# Fitting a nanobody to a bacterial RelA/SpoT domain

How does a binder grip a surface where charged side chains mingle with greasy ones? This site on a bacterial RelA/SpoT domain-containing protein presents lysine, arginine and acidic residues beside leucines and tyrosines. Covering the nonpolar patches is favorable, but polar groups stripped of water need new partners.

The target sequence: MEEKKNHPEEYRVIQESAIYIQESQEFMLLMMKYKCAIKEVRTKLEVLNEDFSVRHKRNPIERISSRIKTPGSIVEKLRRNHWPISADSIYENLHDVAGVRVICSFVDDIYRIAEVLLKQDDIRLIRKKDYITYPKENGYRSLHLIVEIPIFLADHKEYMQVEVQIRTIAMDFWASLEHKFRYKKDIANVNDMEARLKKCAEESARLDLEMQAINQEIEQVYPAMTSGLKSVYKKER

The starting nanobody: EVQLVESGGGLVQAGESLRLSCAASGSISQFYELGWYRQPPGKQREGVAAIYVDDSTQYAESVKGRFAISKANAKNTVYLQMNSLRPEDTAVYYCKVERRGVSYWGQGTQVTVSS

All structures and binding effects here are computed, and none has been tested experimentally. Numbering runs sequentially along each chain, without an antibody scheme. Each variant is built on and compared with the template, the best design so far.

## Y32T+Q58K

What happens with a smaller side chain in CDR1 and a positive charge in CDR2? The variant ranks far lower. In the template, Y32 rests against target L125, while Q58 lies against target K129, D130 and Y134 and hydrogen-bonds to the D130 backbone. The variant has no reliable pose, so disruption of that bond is only a possible cause.

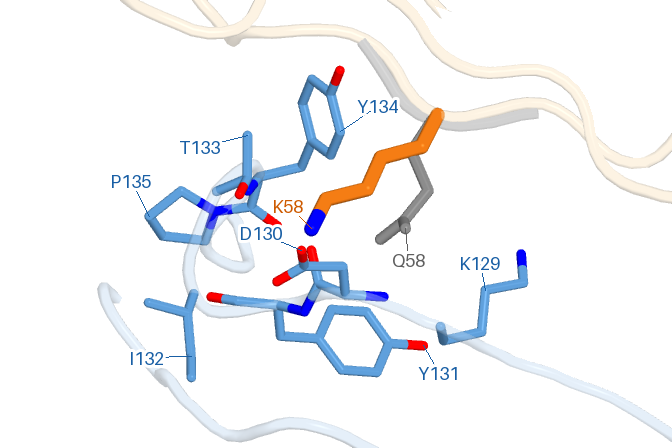
Q58K laid onto the earlier pose, with the old side chain gray, the new one orange, and target residues including K129, D130 and Y134 blue. Dashes in these pictures mark polar contacts in a single prediction; the text goes by what most predictions agree on, which may be fewer bonds.

## Y32D

How does aspartate fare at position 32 on its own? It is predicted to strengthen binding and joins the template. D32 keeps the tyrosine's contact with target L125, and elsewhere binder E61 no longer sits close to target E137. Relief of that repulsion may contribute, and the aromatic ring appears dispensable.

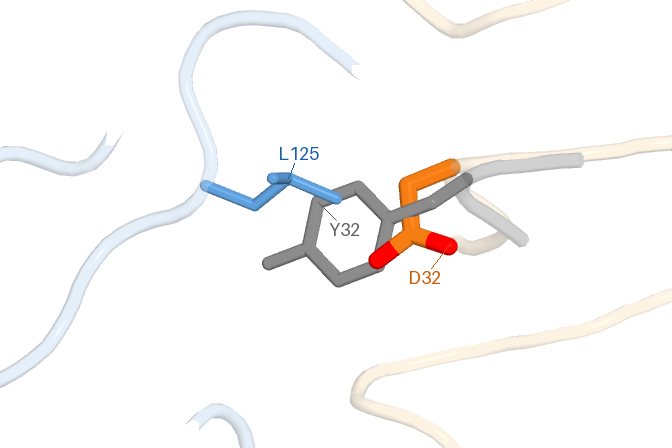
Y32D beside target L125.

## T57I+V102T

Does it matter if CDR2 loses a hydroxyl and CDR3 gains one? The variant ranks higher, and both substitutions are kept. I57, like the threonine before it, only grazes target K129. V102 brushed target E115 and K119, whereas the similarly sized T102 hydrogen-bonds to K119. That bond is a plausible reason, though neither substitution is tested alone.

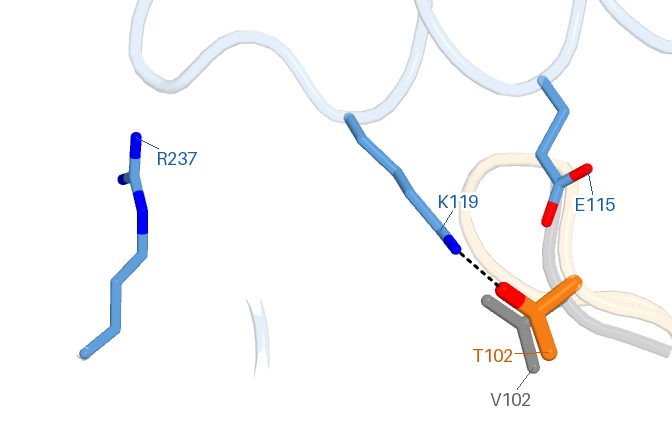
V102T with target E115, K119 and R237.

## Y52W+T102H

What do larger side chains in CDR2 and CDR3 bring? They are expected to hurt considerably. Y52 leans on target K128, and tryptophan extends that contact to K129, D130 and Y134. H102, however, loses the bond to target K119 and finds no lasting partner. Wider coverage in one loop may not repay a lost bond in another.

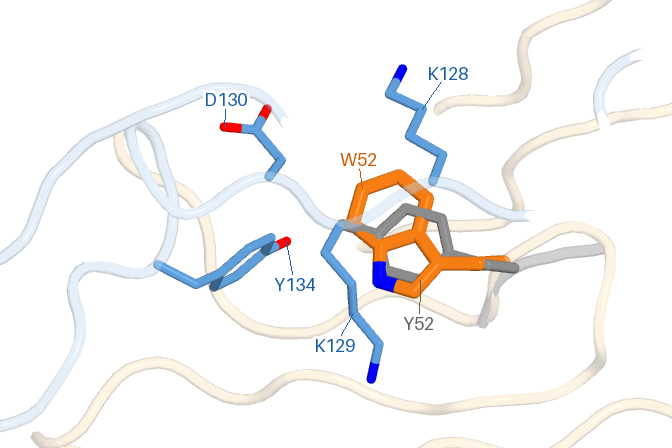
Y52W with target K128, K129, D130 and Y134.

## Y52F+D54S

Suppose CDR2 sheds a hydroxyl and a negative charge: what follows? Predicted binding weakens. F52 keeps the contact with target K128 and adds D130 and Y134, and binder V53 settles against target R127. But D54 formed a salt bridge with that arginine, while S54 only skims target I126 and R127. The missing charge pair may outweigh the added packing.

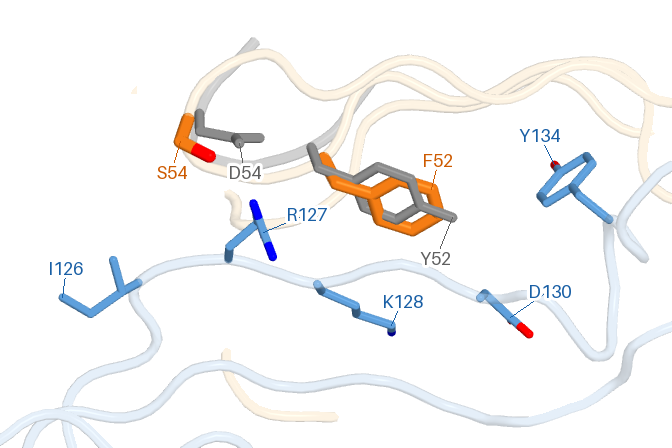
Y52F+D54S with target R127, K128, D130 and Y134.

## A50L+T102N

How about leucine in CDR2 with an amide in CDR3? This pair ranks much lower. In the template, little A50 sits against target Y134 and T102 bonds to target K119. Leucine might crowd the tyrosine, or asparagine might miss the lysine, but the variant's placement is too uncertain to tell.

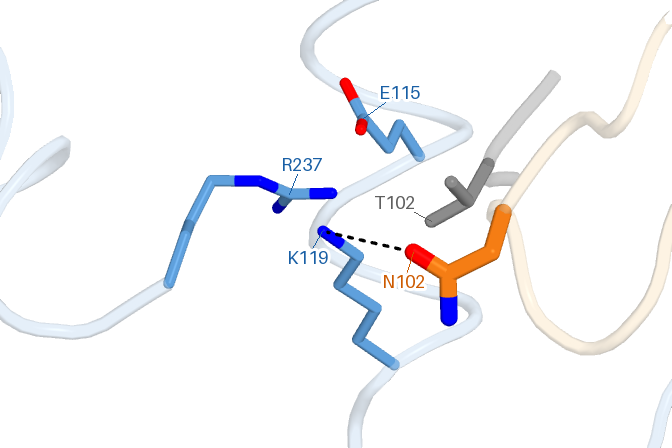
T102N with target E115, K119 and R237.

## Q58H+R100S

What comes of histidine in CDR2 and serine in CDR3? Together they are predicted to weaken binding sharply. Both original residues hydrogen-bond to the target's backbone, Q58 at D130 and R100 at L118, K119 and Q120. The replacements may lack the geometry or reach for these bonds, although no dependable pose emerges to confirm it.

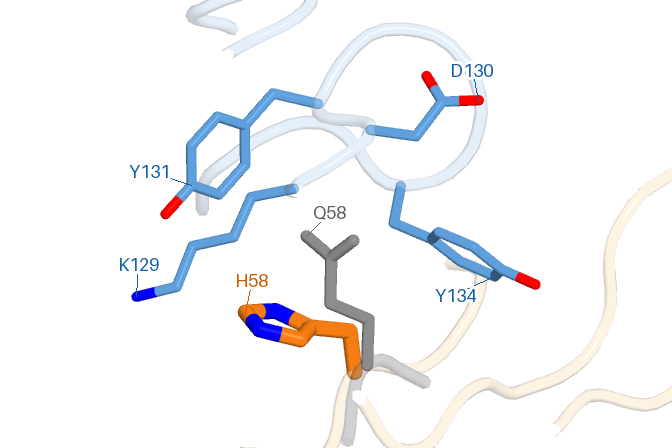
Q58H with target K129, D130, Y131 and Y134.

## E33M+Q58F

Can nonpolar side chains stand in for polar ones in CDR1 and CDR2? The variant falls far below the template. E33 formed a salt bridge with target K128, while M33 makes no persistent contact. F58 lies against target K129, Y131 and Y134 but cannot bond to the D130 backbone. Binder Y37 also leaves target T133, and R100 and T102 lose their bonds to target K119, suggesting a widespread disturbance.

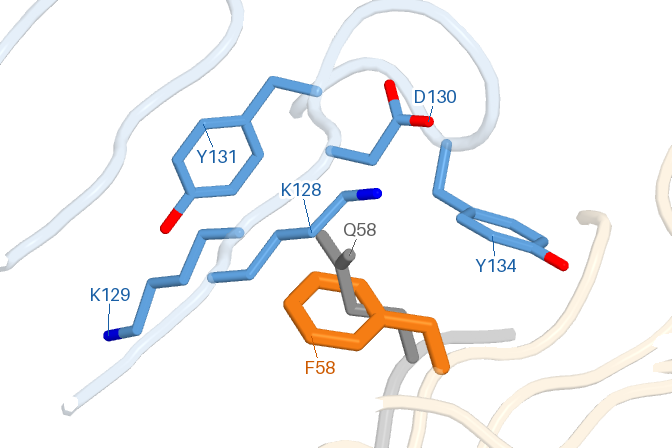
Q58F with target K128, K129, D130, Y131 and Y134.

## S56Y+G101L

What if two small residues at the fringe of the interface grow? The change is expected to hurt greatly. In CDR2, Y56 now presses on target K129 and hydrogen-bonds to Y131. In CDR3, L101 covers target A114, E115 and L118. Yet its neighbors R100 and T102 lose their bonds to target K119, perhaps because the loop needs glycine's small size or flexibility.

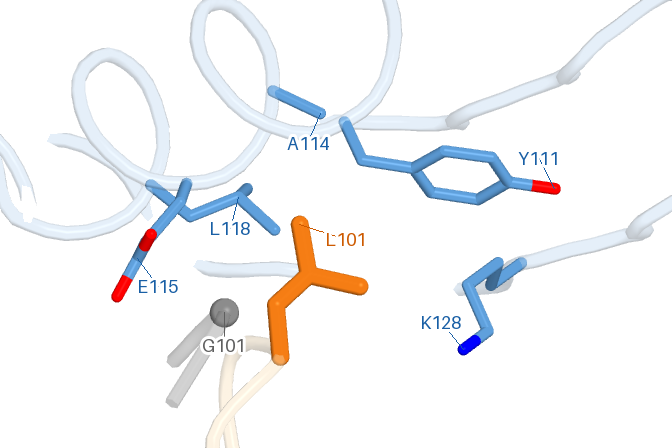
G101L with target A114, E115 and L118.

## Q58F

What does phenylalanine at position 58 do by itself? It is predicted to weaken binding substantially. The ring keeps contact with target K129 and Y134 and gains Y131, but gives up the packing and backbone hydrogen bond at D130. Glutamine's amide therefore seems valuable, which also fits the low ranks of the variants carrying lysine or histidine here.

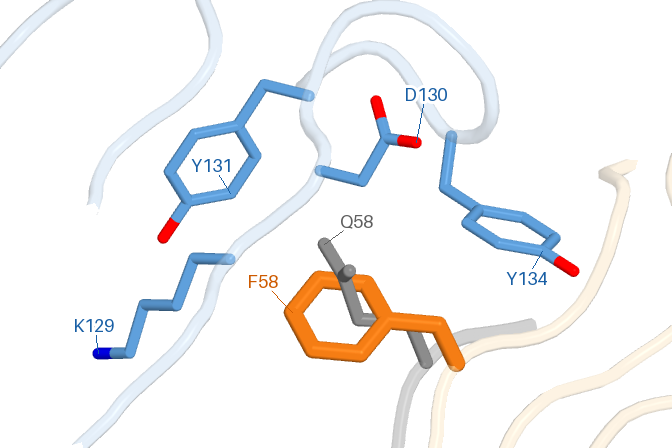
Q58F with target K129, D130, Y131 and Y134.

## D54Y+Y59H

How does CDR2 respond to gaining one tyrosine and losing another? The variant ranks far lower. Y54 hydrogen-bonds to target R124 and rests on I126, in place of aspartate's salt bridge with R127. Position 59 stays at the edge of target Y134 either way, so the lost bridge is the likelier explanation.

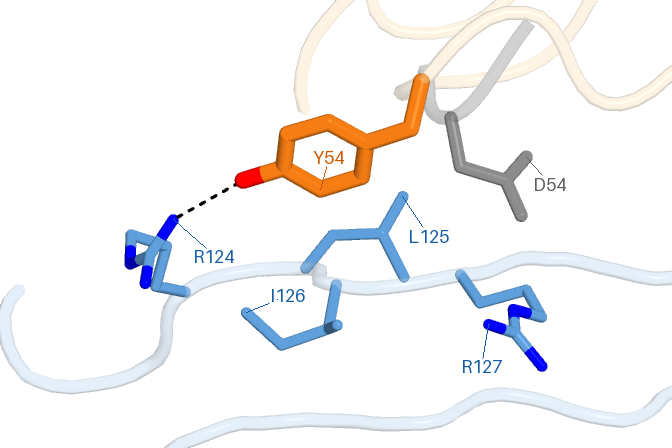
D54Y with target R124, L125, I126 and R127.

## V53I+R99Q

What is the effect of one more carbon in CDR2 and one less charge in CDR3? The pair is expected to help, and both enter the template. V53 hardly reached the target strand at L125 to R127, whereas I53 nestles against L125, a natural match between aliphatic side chains. Position 99 has no stable target contact before or after, but an indirect contribution remains possible.

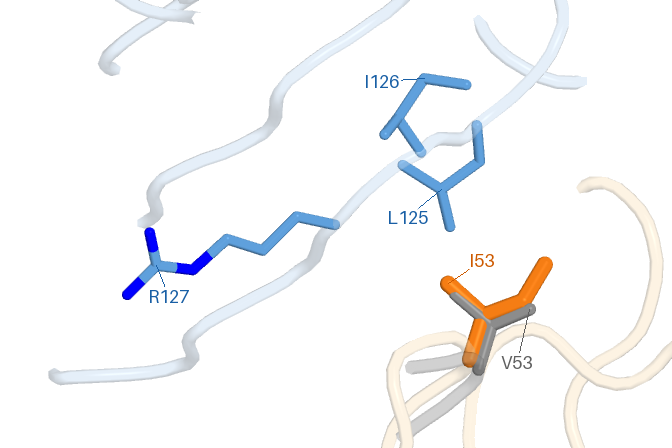
V53I with target L125, I126 and R127.

## G101I+S103R

Where do a branched side chain and an arginine in CDR3 lead? Predicted binding drops steeply. I101 sits against target E115 and L118, which glycine only brushed, and R103 just reaches target Y111, where serine had no partner. Meanwhile I53 leaves target L125 and T102 loses its bond to target K119. Both variants that replace G101 lose this bond, although each carries a second substitution.

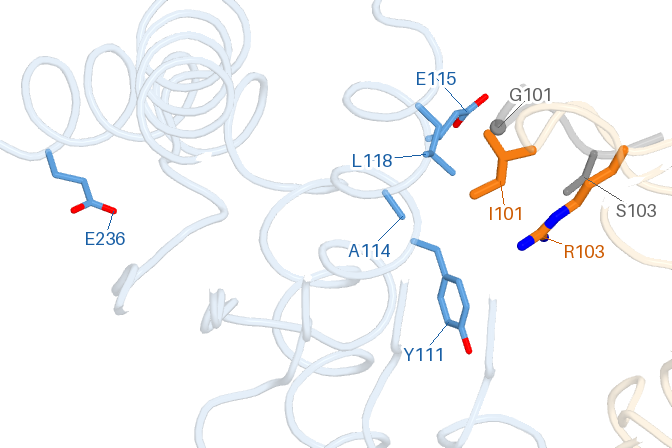
G101I+S103R with target Y111, E115 and L118.

## R100D

What does reversing a charge in CDR3 do? It is expected to hurt severely. In this template R100 only lightly touches target E115, L118 and K119, so its contacts do not explain so large an effect. Aspartate might be repelled by target E115, but the variant yields no trustworthy pose in which to check.

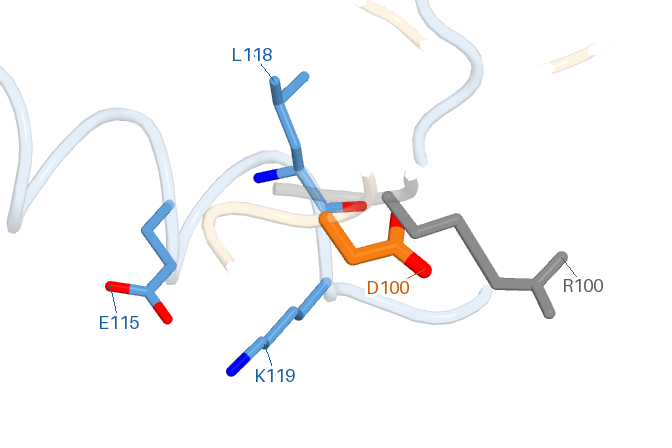
R100D laid onto the earlier pose, with target E115, L118 and K119.

## D54Y+Y59F

How does tyrosine at position 54 fare alongside phenylalanine at 59? The variant ranks much lower and cannot be placed reliably. In the template, D54 lies against target R127 and pairs with its charge, while Y59 scarcely meets target Y134. Every variant that replaces D54 ranks lower, which points to the salt bridge without isolating it.

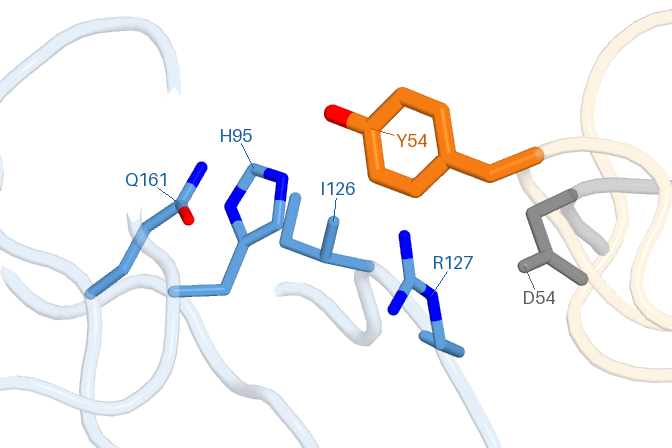
D54Y with target H95, I126, R127 and Q161.

## Y32D+V53I+T57I+R99Q+V102T

The best design carries these five substitutions. It ranks far higher than the starting nanobody, and its interface is predicted with confidence.

Its sequence: EVQLVESGGGLVQAGESLRLSCAASGSISQFDELGWYRQPPGKQREGVAAIYIDDSIQYAESVKGRFAISKANAKNTVYLQMNSLRPEDTAVYYCKVEQRGTSYWGQGTQVTVSS

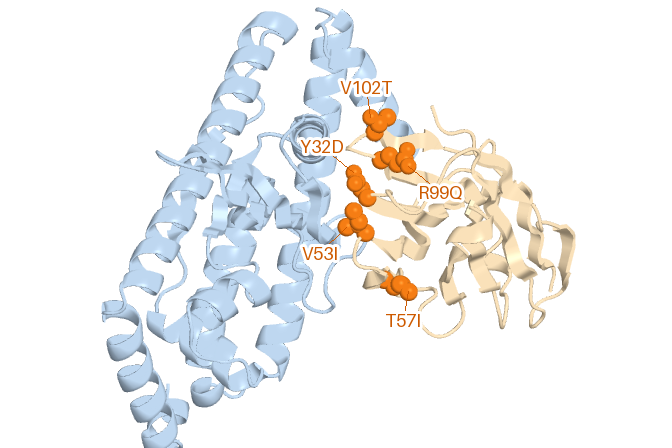
The final complex, with the target pale blue, the binder pale orange, and side chains that differ from the start as orange spheres.

The predictions favor a binder that meets the target's basic strand with acids: E33 and E98 for target K128, and D54 for target R127. They also favor well-placed neutral polar groups, with glutamine at 58 bonding to the target D130 backbone and threonine at 102 bonding to target K119.

Close packing surrounds these anchors. D32 and I53 meet target L125, Y52 lies along target K128 and K129, and framework Y37 meets target T133. Target Y134 is held by small A50 and a hydrogen bond from the backbone of binder A49.

The predictions disfavor an acid at binder position 100 and phenylalanine at 58, and, less certainly, added bulk at 50, 101 or 102. Above all, they argue against gaining contact area at the cost of an existing salt bridge or hydrogen bond.